# Mutating a minibinder against an SseB N-terminal domain-containing protein

The starting design is a 65-residue minibinder whose β-strands lie against a largely helical surface of the target, an SseB protein N-terminal domain-containing protein from Microterricola. All structures and binding effects described here come from computation, and none is an experimental measurement.

Target sequence: MSAARPATALERAIARAQQGSISPVTLLWTLSASEIVLLGMEKPPAGALPSSPFLLEDGAKTLLALFTHEDRAQPFLEANPATAPVSGMTVLTRLPDGLGIIVNPGSRLGCEIPAASISEFVEELLSTVIEGSDHAARADAHAVGLRPRIASPCTAQLV

Starting design: MIYLEIDGKIFEIDDDNIELLEESENSRIKELRLGGHEVIIFIFFIDDKTYIVIFVDDELVAKRR

Co-folded model of the target and the binder:
């Protein structure tokens, strides 16, 4: 039980999401800003995704398995011997439609993220950090998936 | 320097003085408490540009590039 203490910011966010302290949106932004580990059959070039990544199938769902750090991947290395450190942003932006994500399968500090939630988040991620500076910050009238839930007025002004 | 308005109060945040939760090649995650509010800041460095996303009490309040 205590052996599953969070070792990374993403694991801490997973624990907080499990407790209801943060939303799935905050968890996904944490994932996008994290470095994670994928497994596969052959080691890819540095920074690239594995061509045969470790996938989990659960009924009609197919989930890409990813790990917050190499220790979490250890139980799966015999069947998936290649490790690939990648950014969560790279995984999210290159994830095929219809794939969900499972983080740290078999661990108490794990979570499943449905494919539909990822698709909604990626639209916002791409508009925020990939598409240039000339329009993304002021397109909030048409933004989808990342809307403030205002319990009180909050306005952020960045210098 | 980051200015953040919460409930009509303006906080001036020196990002060098907040807790760094995660640092990777292209991003930072920082957390602090301001006036009883929990603030999480995501910073992305892409193509010599900086993008900042801010949550206050688990609610997205700002995106900036």
């Amino acid at each position: 039980m205590s052996a599953a203490r969070p070792a990374t910011a993403l694991e801490r966010a997973i624990a907080r999401a499990q407790q209801g302290s943060i939303s799935p949106v905050t968890l996904l932004w944490t994932l996008s800003a994290s470095e994670i580990v994928l497994l596969g059959m052959e080691k890819p070039p540095a920074g690239a995704l594995p061509s045969s990544p470790f996938l989990l199938e659960d009924g009609a769902k197919t989930l890409l398995a990813l790990f917050t750090h190499e220790d979490r991947a250890q139980p799966f290395l015999e069947a998936n011997p290649a490790t690939a450190p990648v950014s969560g942003m790279t995984v999210l932006t290159r994830l095929p439609d219809g794939l969900g994500i499972i983080v740290n399968p078999g661990s108490r500090l794990g979570c499943e993220i449905p494919a539909a939630s990822i698709s909604e988040f990626v639209e916002e991620l791409l508009s925020t950090v990939i598409e240039g500076s000339d329009h993304a910050a002021r397109a909030d009238a048409h933004a989808v998936g990342l809307r403030p839930r205002i319990a009180s007025p909050c306005t952020a002004q960045l210098v | 320097m980051i200015y953040l308005e919460i409930d009509g109060k303006i906080f001036e945040i020196d990002d060098d003085n907040i807790e760094l939760l995660e640092e990777s090649e292209n991003s930072r995650i920082k957390e602090l408490r301001l006036g009883g509010h929990e603030v999480i800041i995501f910073i992305f460095f892409i193509d010599d540009k900086t993008y900042i996303v801010i949550f206050v009490d688990d609610e997205l309040v700002a995106k900036r590039r």

The binder's Ile29, Phe42, Phe44, Ile46, Tyr51, Val53 and Phe55 cover a mostly nonpolar target patch that includes Val25, Trp29, Ala33, Met89 and Val129. Around it, binder Glu31 forms salt bridges with target Arg12 and Arg16, binder Glu38 with target Arg16, and binder Lys63 with target Glu124. The binder's Glu22, Ser27 and Asp58 add hydrogen bonds.

Each step applies several mutations to the working design, the best binder so far, and is compared with it. Because the mutations come together, explanations are inferences. Residues belong to the binder unless assigned to the target.

## Step 1

Y3H, E5K, I6L and E59Q are expected to leave affinity about the same. None of these strand positions holds a lasting contact with the target before or after, although the pose shifts. The starting design remains the working design.

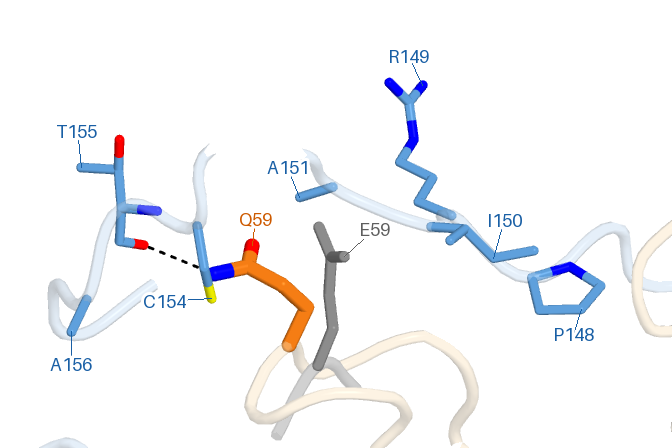
E59Q near target Arg149, Cys154 and Thr155; in all close-ups the old side chain is gray, the new one orange and target residues blue. The close-ups each come from a single predicted structure, whose polar contacts are dashed; the text counts only contacts that most of the models share.

## Step 2

I2V, L21K, E38G and F44D are expected to reduce affinity greatly and are discarded. No reliable pose emerges. Phe44, on strand 5, had rested against target Trp29, Ser32, Ala33, Met89 and Val129, where burying a charged aspartate would probably be costly. Gly38 also cannot form the salt bridge to target Arg16.

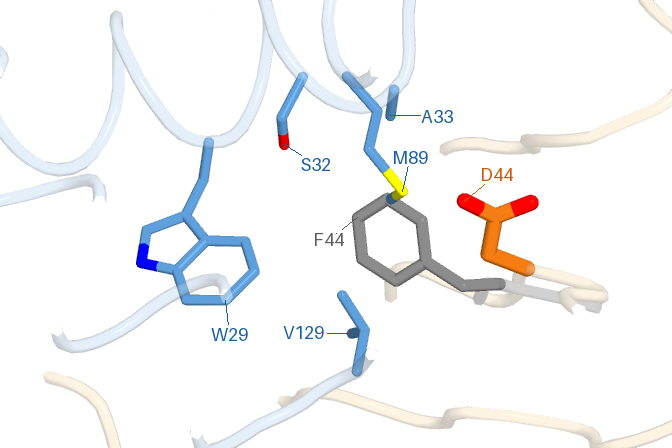
F44D overlaid on the working design's pose, with target Trp29, Ala33, Met89 and Val129.

## Step 3

With E5H, E38Y, F44Y and I54W, affinity is expected to fall, so the set is dropped. Tyr44 keeps the nonpolar contacts and hydrogen-bonds to target Ser32, but Ile46 loses target Met89. Tyr38 replaces the salt bridge to target Arg16 with a neutral hydrogen bond, and Arg33 now lies near that like charge. New contacts from His5 and Trp54 to the target's C-terminal tail apparently do not compensate.

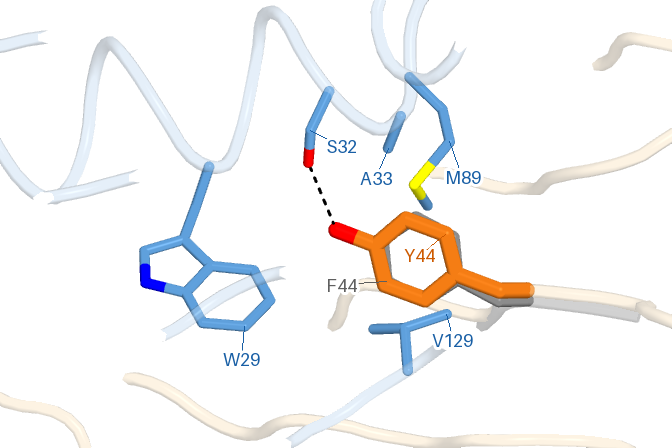
F44Y among target Trp29, Ser32, Ala33, Met89 and Val129.

## Step 4

Y3H, E31Y, K49E and F55V together are expected to have little effect on affinity, and the working design stands. Tyr31 gives up the salt bridges to target Arg12 and Arg16. On strand 6, Phe55 had covered target Val25, Thr26 and Trp29, whereas Val55 only grazes that threonine. The pose shifts, and the contacts do not explain why these losses are tolerated.

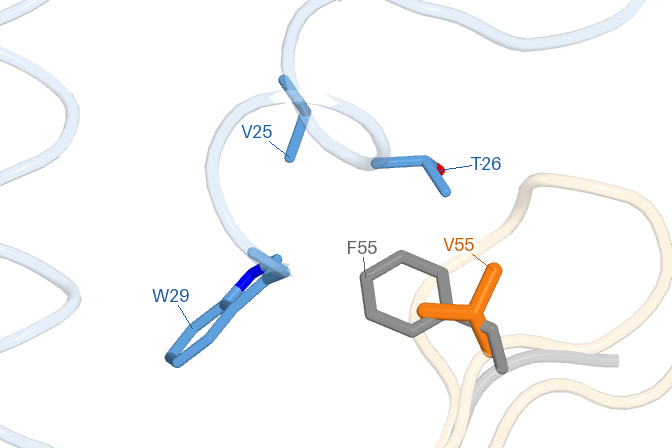
F55V beside target Val25, Thr26 and Trp29.

## Step 5

The set L4F, E5Y, F44N and R65M is expected to reduce affinity sharply and is not kept. The binder cannot be placed reliably. Of the replaced residues, only Phe44 had substantial target contact, which suggests that a small polar amide, even without a charge, suits its nonpolar site poorly.

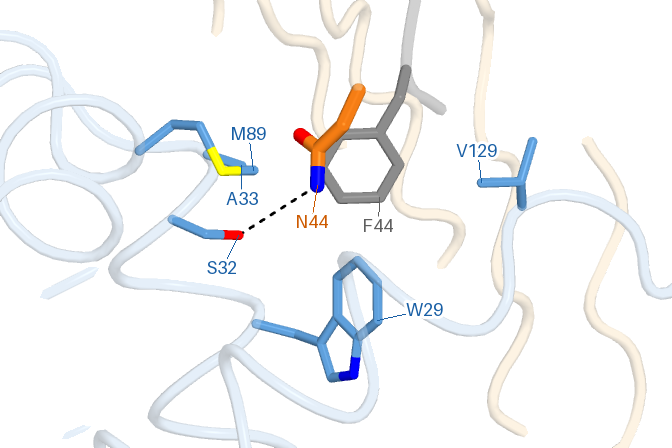
F44N with target Trp29, Ala33, Met89 and Val129.

## Step 6

L4M, I46V, D58G and R64Q are expected to reduce affinity and are set aside. Asp58, in a loop, had touched target Ile22 and hydrogen-bonded to target Ser23 and Thr26. Gly58 retains only a backbone hydrogen bond to the serine. The shorter Val46 also loses target Met89 and scarcely reaches target Val129.

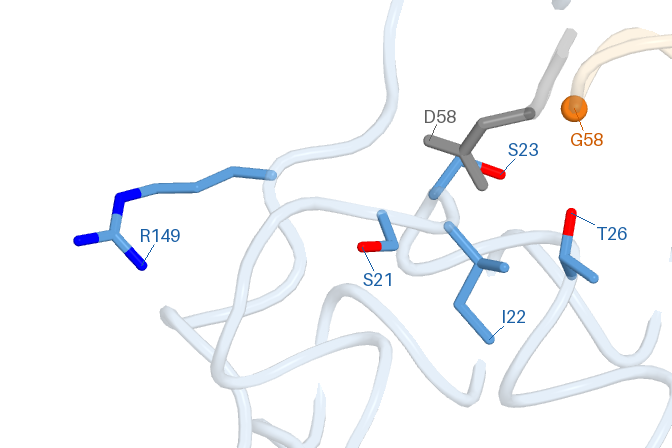
D58G near target Ile22, Ser23 and Thr26.

## Step 7

For Y3F, E31D, F42E and D58I, a large reduction in affinity is expected, and none is retained. The pose is uncertain. Glu42 puts a charge where an aromatic ring met target Trp29 and Thr30, and the Ile58 side chain cannot make aspartate's hydrogen bonds. Either could be responsible, and shortening Glu31 may contribute.

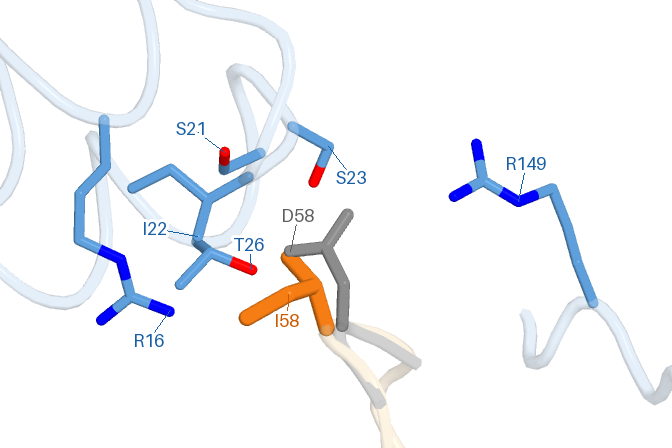
D58I overlaid on the working design's pose, with target Ile22, Ser23 and Thr26.

## Step 8

E31R, F44Y and V61I are expected to reduce affinity, leaving the working design unchanged. Arg31 turns an attraction to target Arg16 into a likely repulsion. Tyr44 again hydrogen-bonds to target Ser32 while Ile46 loses target Met89, hinting that the added hydroxyl disturbs the local fit. The pose shifts, and Glu22 loses its bond to the backbone of target Ala9.

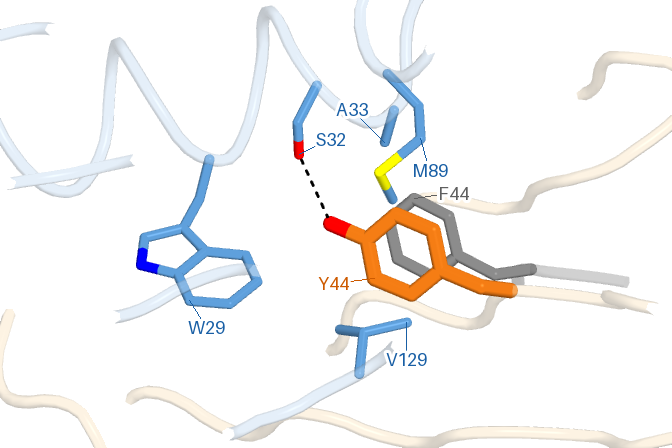
F44Y with target Trp29, Ser32, Met89 and Val129.

## Step 9

D16S, N26H and S27A are expected to enhance affinity, and this variant becomes the working design. His26, in a loop, gains contact with target Ser87. Ala27 stays against target Ala33 without serine's hydrogen bond, so a small nonpolar group seems sufficient there. Ser16 has no lasting contact. Elsewhere, Met1, Ile2 and Ile6 engage the target's tail at Val159, Leu158 and Cys154, respectively. These gains may outweigh Glu22 leaving target Ala9 and Ile46 leaving target Met89.

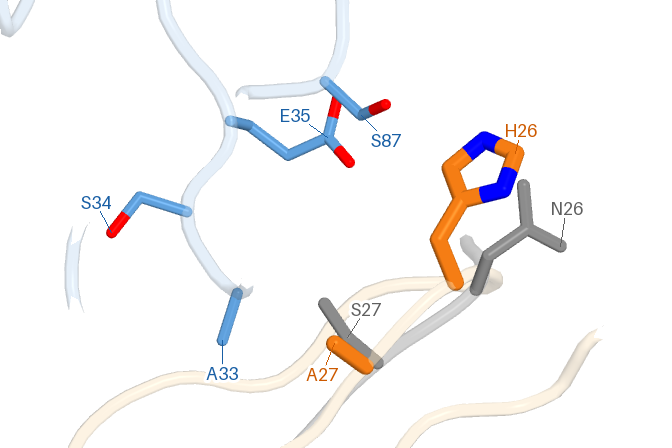
S27A and N26H beside target Ala33, Ser34, Glu35 and Ser87.

## Step 10

Introducing L4R, A27E, E38M and K63Q is expected to reduce affinity severely, so the step 9 design is retained. No dependable pose is found. Met38 and Gln63 cannot form the salt bridges to target Arg16 and Glu124. Arg4 and Glu27 bring bulky charged groups to nonpolar contacts with target Ala156 and Ala33.

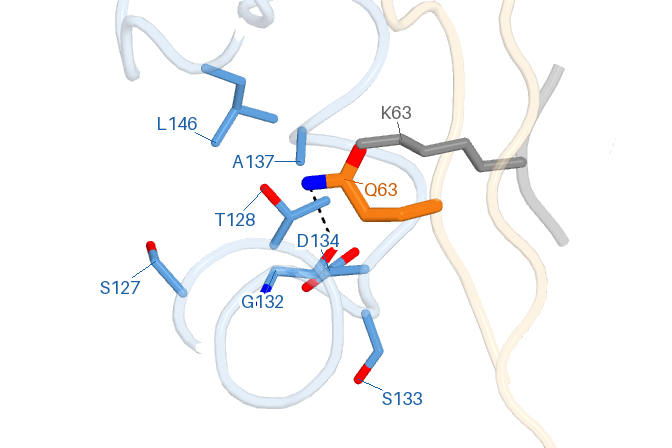
K63Q near target Ser127 and Thr128.

## Step 11

M1L, L4H, E5K and F44L are expected to reduce affinity and are not adopted. Leu44 still meets target Trp29, Ala33 and Met89 but misses target Ser32 and Val129, suggesting that hydrophobicity without the ring's reach is insufficient. The pose also shifts, and the binder's first five residues lose their hold on the target's tail, including backbone hydrogen bonds.

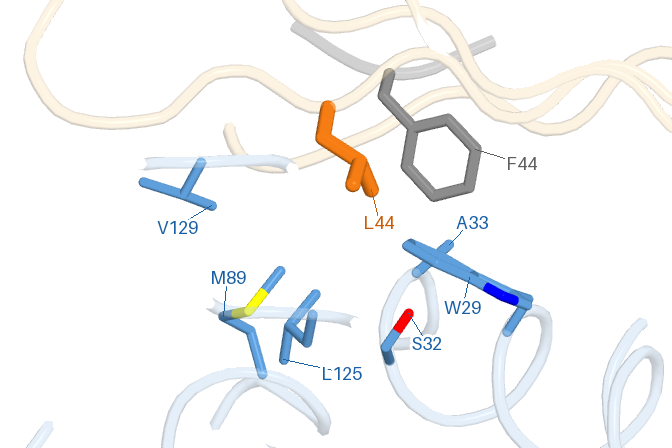
F44L among target Trp29, Ser32, Ala33, Met89 and Val129.

## Step 12

Affinity is expected to drop steeply with L4H, E38K, F44A and R64W, which are discarded. The binder has no well-defined placement. Ala44 probably leaves the central patch uncovered, and Lys38 brings a positive charge toward target Arg16. The other mutations replace residues that touched target Ala156 and Leu158.

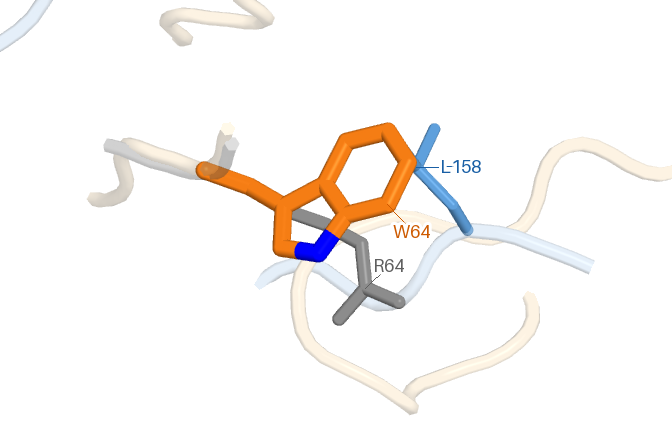
R64W overlaid on the working design's pose, beside target Leu158.

## Step 13

K9V, L20V, E31Y and I46V are expected to enhance affinity and are carried forward. Val9 and Val20 have no lasting target contact. Tyr31 only brushes target Arg12 and Arg16, so, as in step 4, the Glu31 salt bridges appear dispensable. Val46 leaves target Val129 and just reaches target Met89, and some tail contacts disappear. The gain may come from strand 3, where Leu21 now rests against target Arg12, while Glu22 meets target Ser34 and hydrogen-bonds to the backbone of target Glu35.

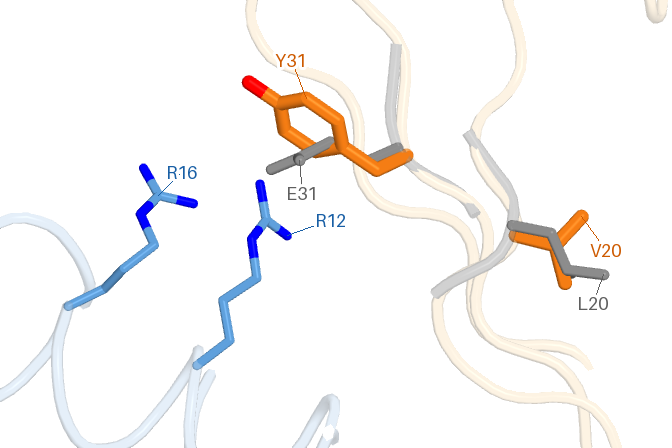
E31Y and L20V with target Arg12 and Arg16.

## Step 14

With F11Y, I52L, V56A and R64I, affinity is expected to rise, and the variant becomes the working design. None of these strand positions has a persistent target contact immediately before or after the change. The pose shifts, but direct contacts do not account for the improvement.

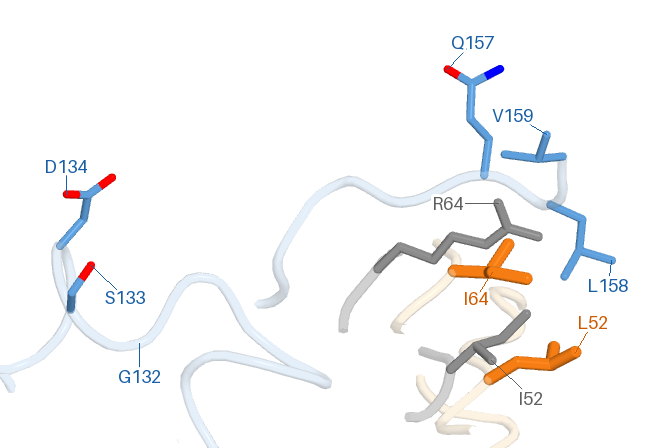
R64I and I52L near target Asp134, Gln157, Leu158 and Val159.

## Step 15

E22D, F44L, D47N and K63L are expected to reduce affinity and are left out. The shorter Asp22 loses the bond to the backbone of target Glu35, and Leu44 again misses target Ser32 and Val129. Leu63 still touches target Thr128 but can neither hydrogen-bond to it nor pair with target Glu124. Ser24 and Ile29 also lose target Glu35 and Thr30, respectively.

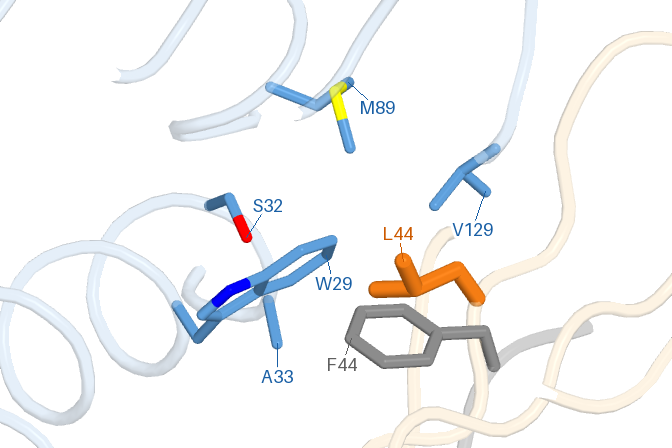
F44L beside target Trp29, Ser32, Ala33, Met89 and Val129.

## Step 16

A large loss of affinity is expected from S24I, F42T, D47F and Y51W, so the step 14 design stays. The pose is unreliable. Ile24 lacks the hydroxyl to bond with target Glu35, and Thr42 offers little surface to target Trp29 and Thr30. Trp51 may also be too bulky where tyrosine met target Val129.

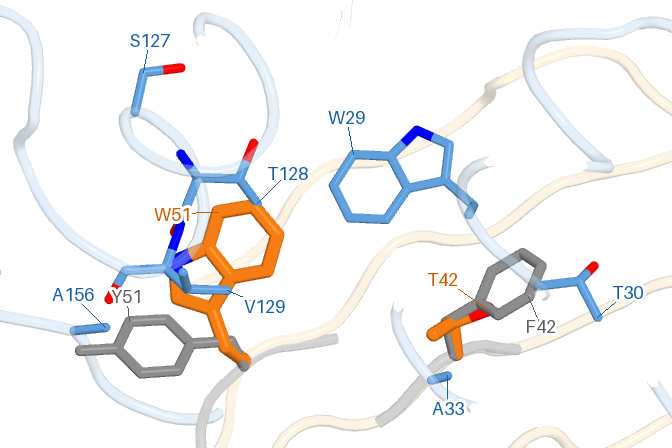
Y51W and F42T overlaid on the working design's pose, with target Trp29, Thr30 and Val129.

## Step 17

E19P, H26W, D47G and F55W are expected to reduce affinity greatly and are not kept. Trp55 contacts target Val25 and Trp29 just as phenylalanine did, and Trp26 gains contact with target Glu35, Val86 and Ser87. However, the pose shifts: Glu22 moves from target Ser34 to Ala9, Ser24 loses its hydrogen bond, and Ile29 leaves target Thr30. Proline may distort strand 3, or the larger rings may displace the binder.

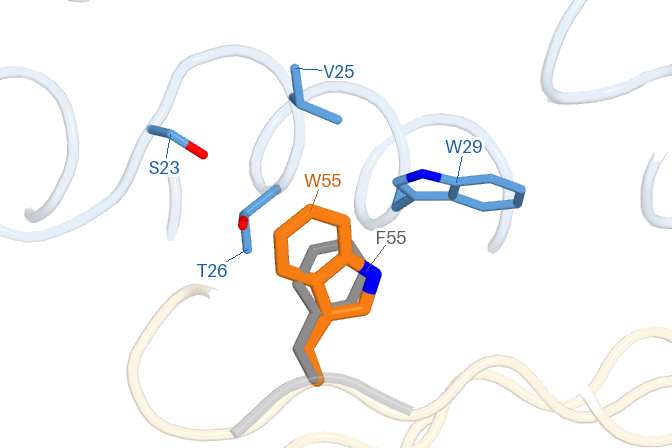
F55W beside target Val25, Thr26 and Trp29.

## Step 18

E22N, A27K, I29Q and F55W are expected to reduce affinity markedly and are discarded. No trustworthy pose results. Lys27 and Gln29 place long polar side chains where nonpolar ones met target Ala33 and Thr30. Asn22 may weaken the bond to target Glu35, and Trp55 may crowd the interface.

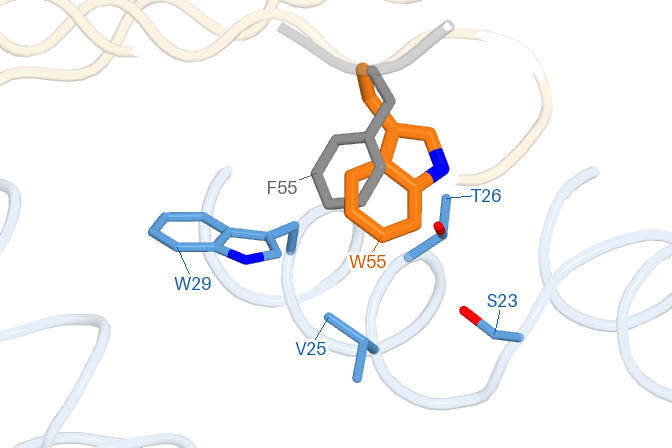
F55W overlaid on the working design's pose, with target Val25, Thr26 and Trp29.

## The final design

The best design overall is that of step 14, which combines the mutations of steps 9, 13 and 14. Its interface is predicted with confidence, and it is expected to have much higher affinity than the starting design.

Final sequence: MIYLEIDGVIYEIDDSNIEVLEESEHARIKYLRLGGHEVIIFIFFVDDKTYLVIFADDELVAKIR

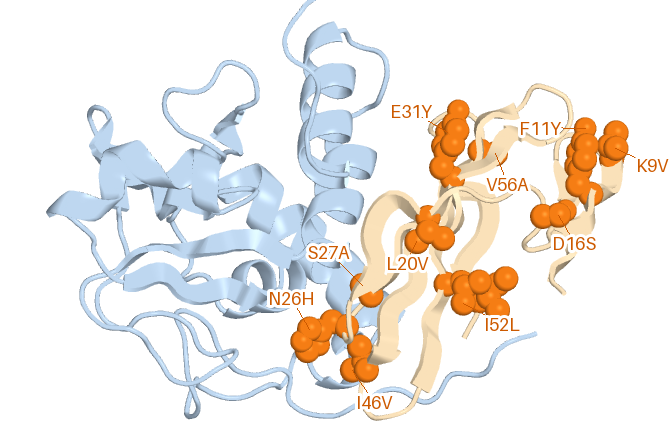
The final complex, with the target pale blue, the binder pale orange and side chains that differ from the start as orange spheres.

## What the target wants from a binder

The predictions favor a nonpolar strand surface over the target's Trp29, Ala33, Met89 and Val129. Phenylalanine at binder position 44 is the best-supported preference: every variant replacing it is expected to reduce affinity, less severely with tyrosine or leucine than with aspartate, asparagine or alanine. Phe42, Ile29, Tyr51, Val53 and a small residue at 27 complete this surface. Position 55 accepts phenylalanine and seemingly valine, whereas both tryptophan variants fare poorly.

At the rim, the predictions favor Glu38 opposite target Arg16, Lys63 opposite target Glu124, and Asp58 bonded to target Ser23 and Thr26. Glu22 and Ser24 supply hydrogen bonds to target Glu35. Position 31 needs no salt bridge and accepts tyrosine.

The predictions disfavor charged or small polar side chains in the central patch, long charged ones at 27, and positive charge facing target Arg16. No mutation is tested alone, so each preference remains an inference.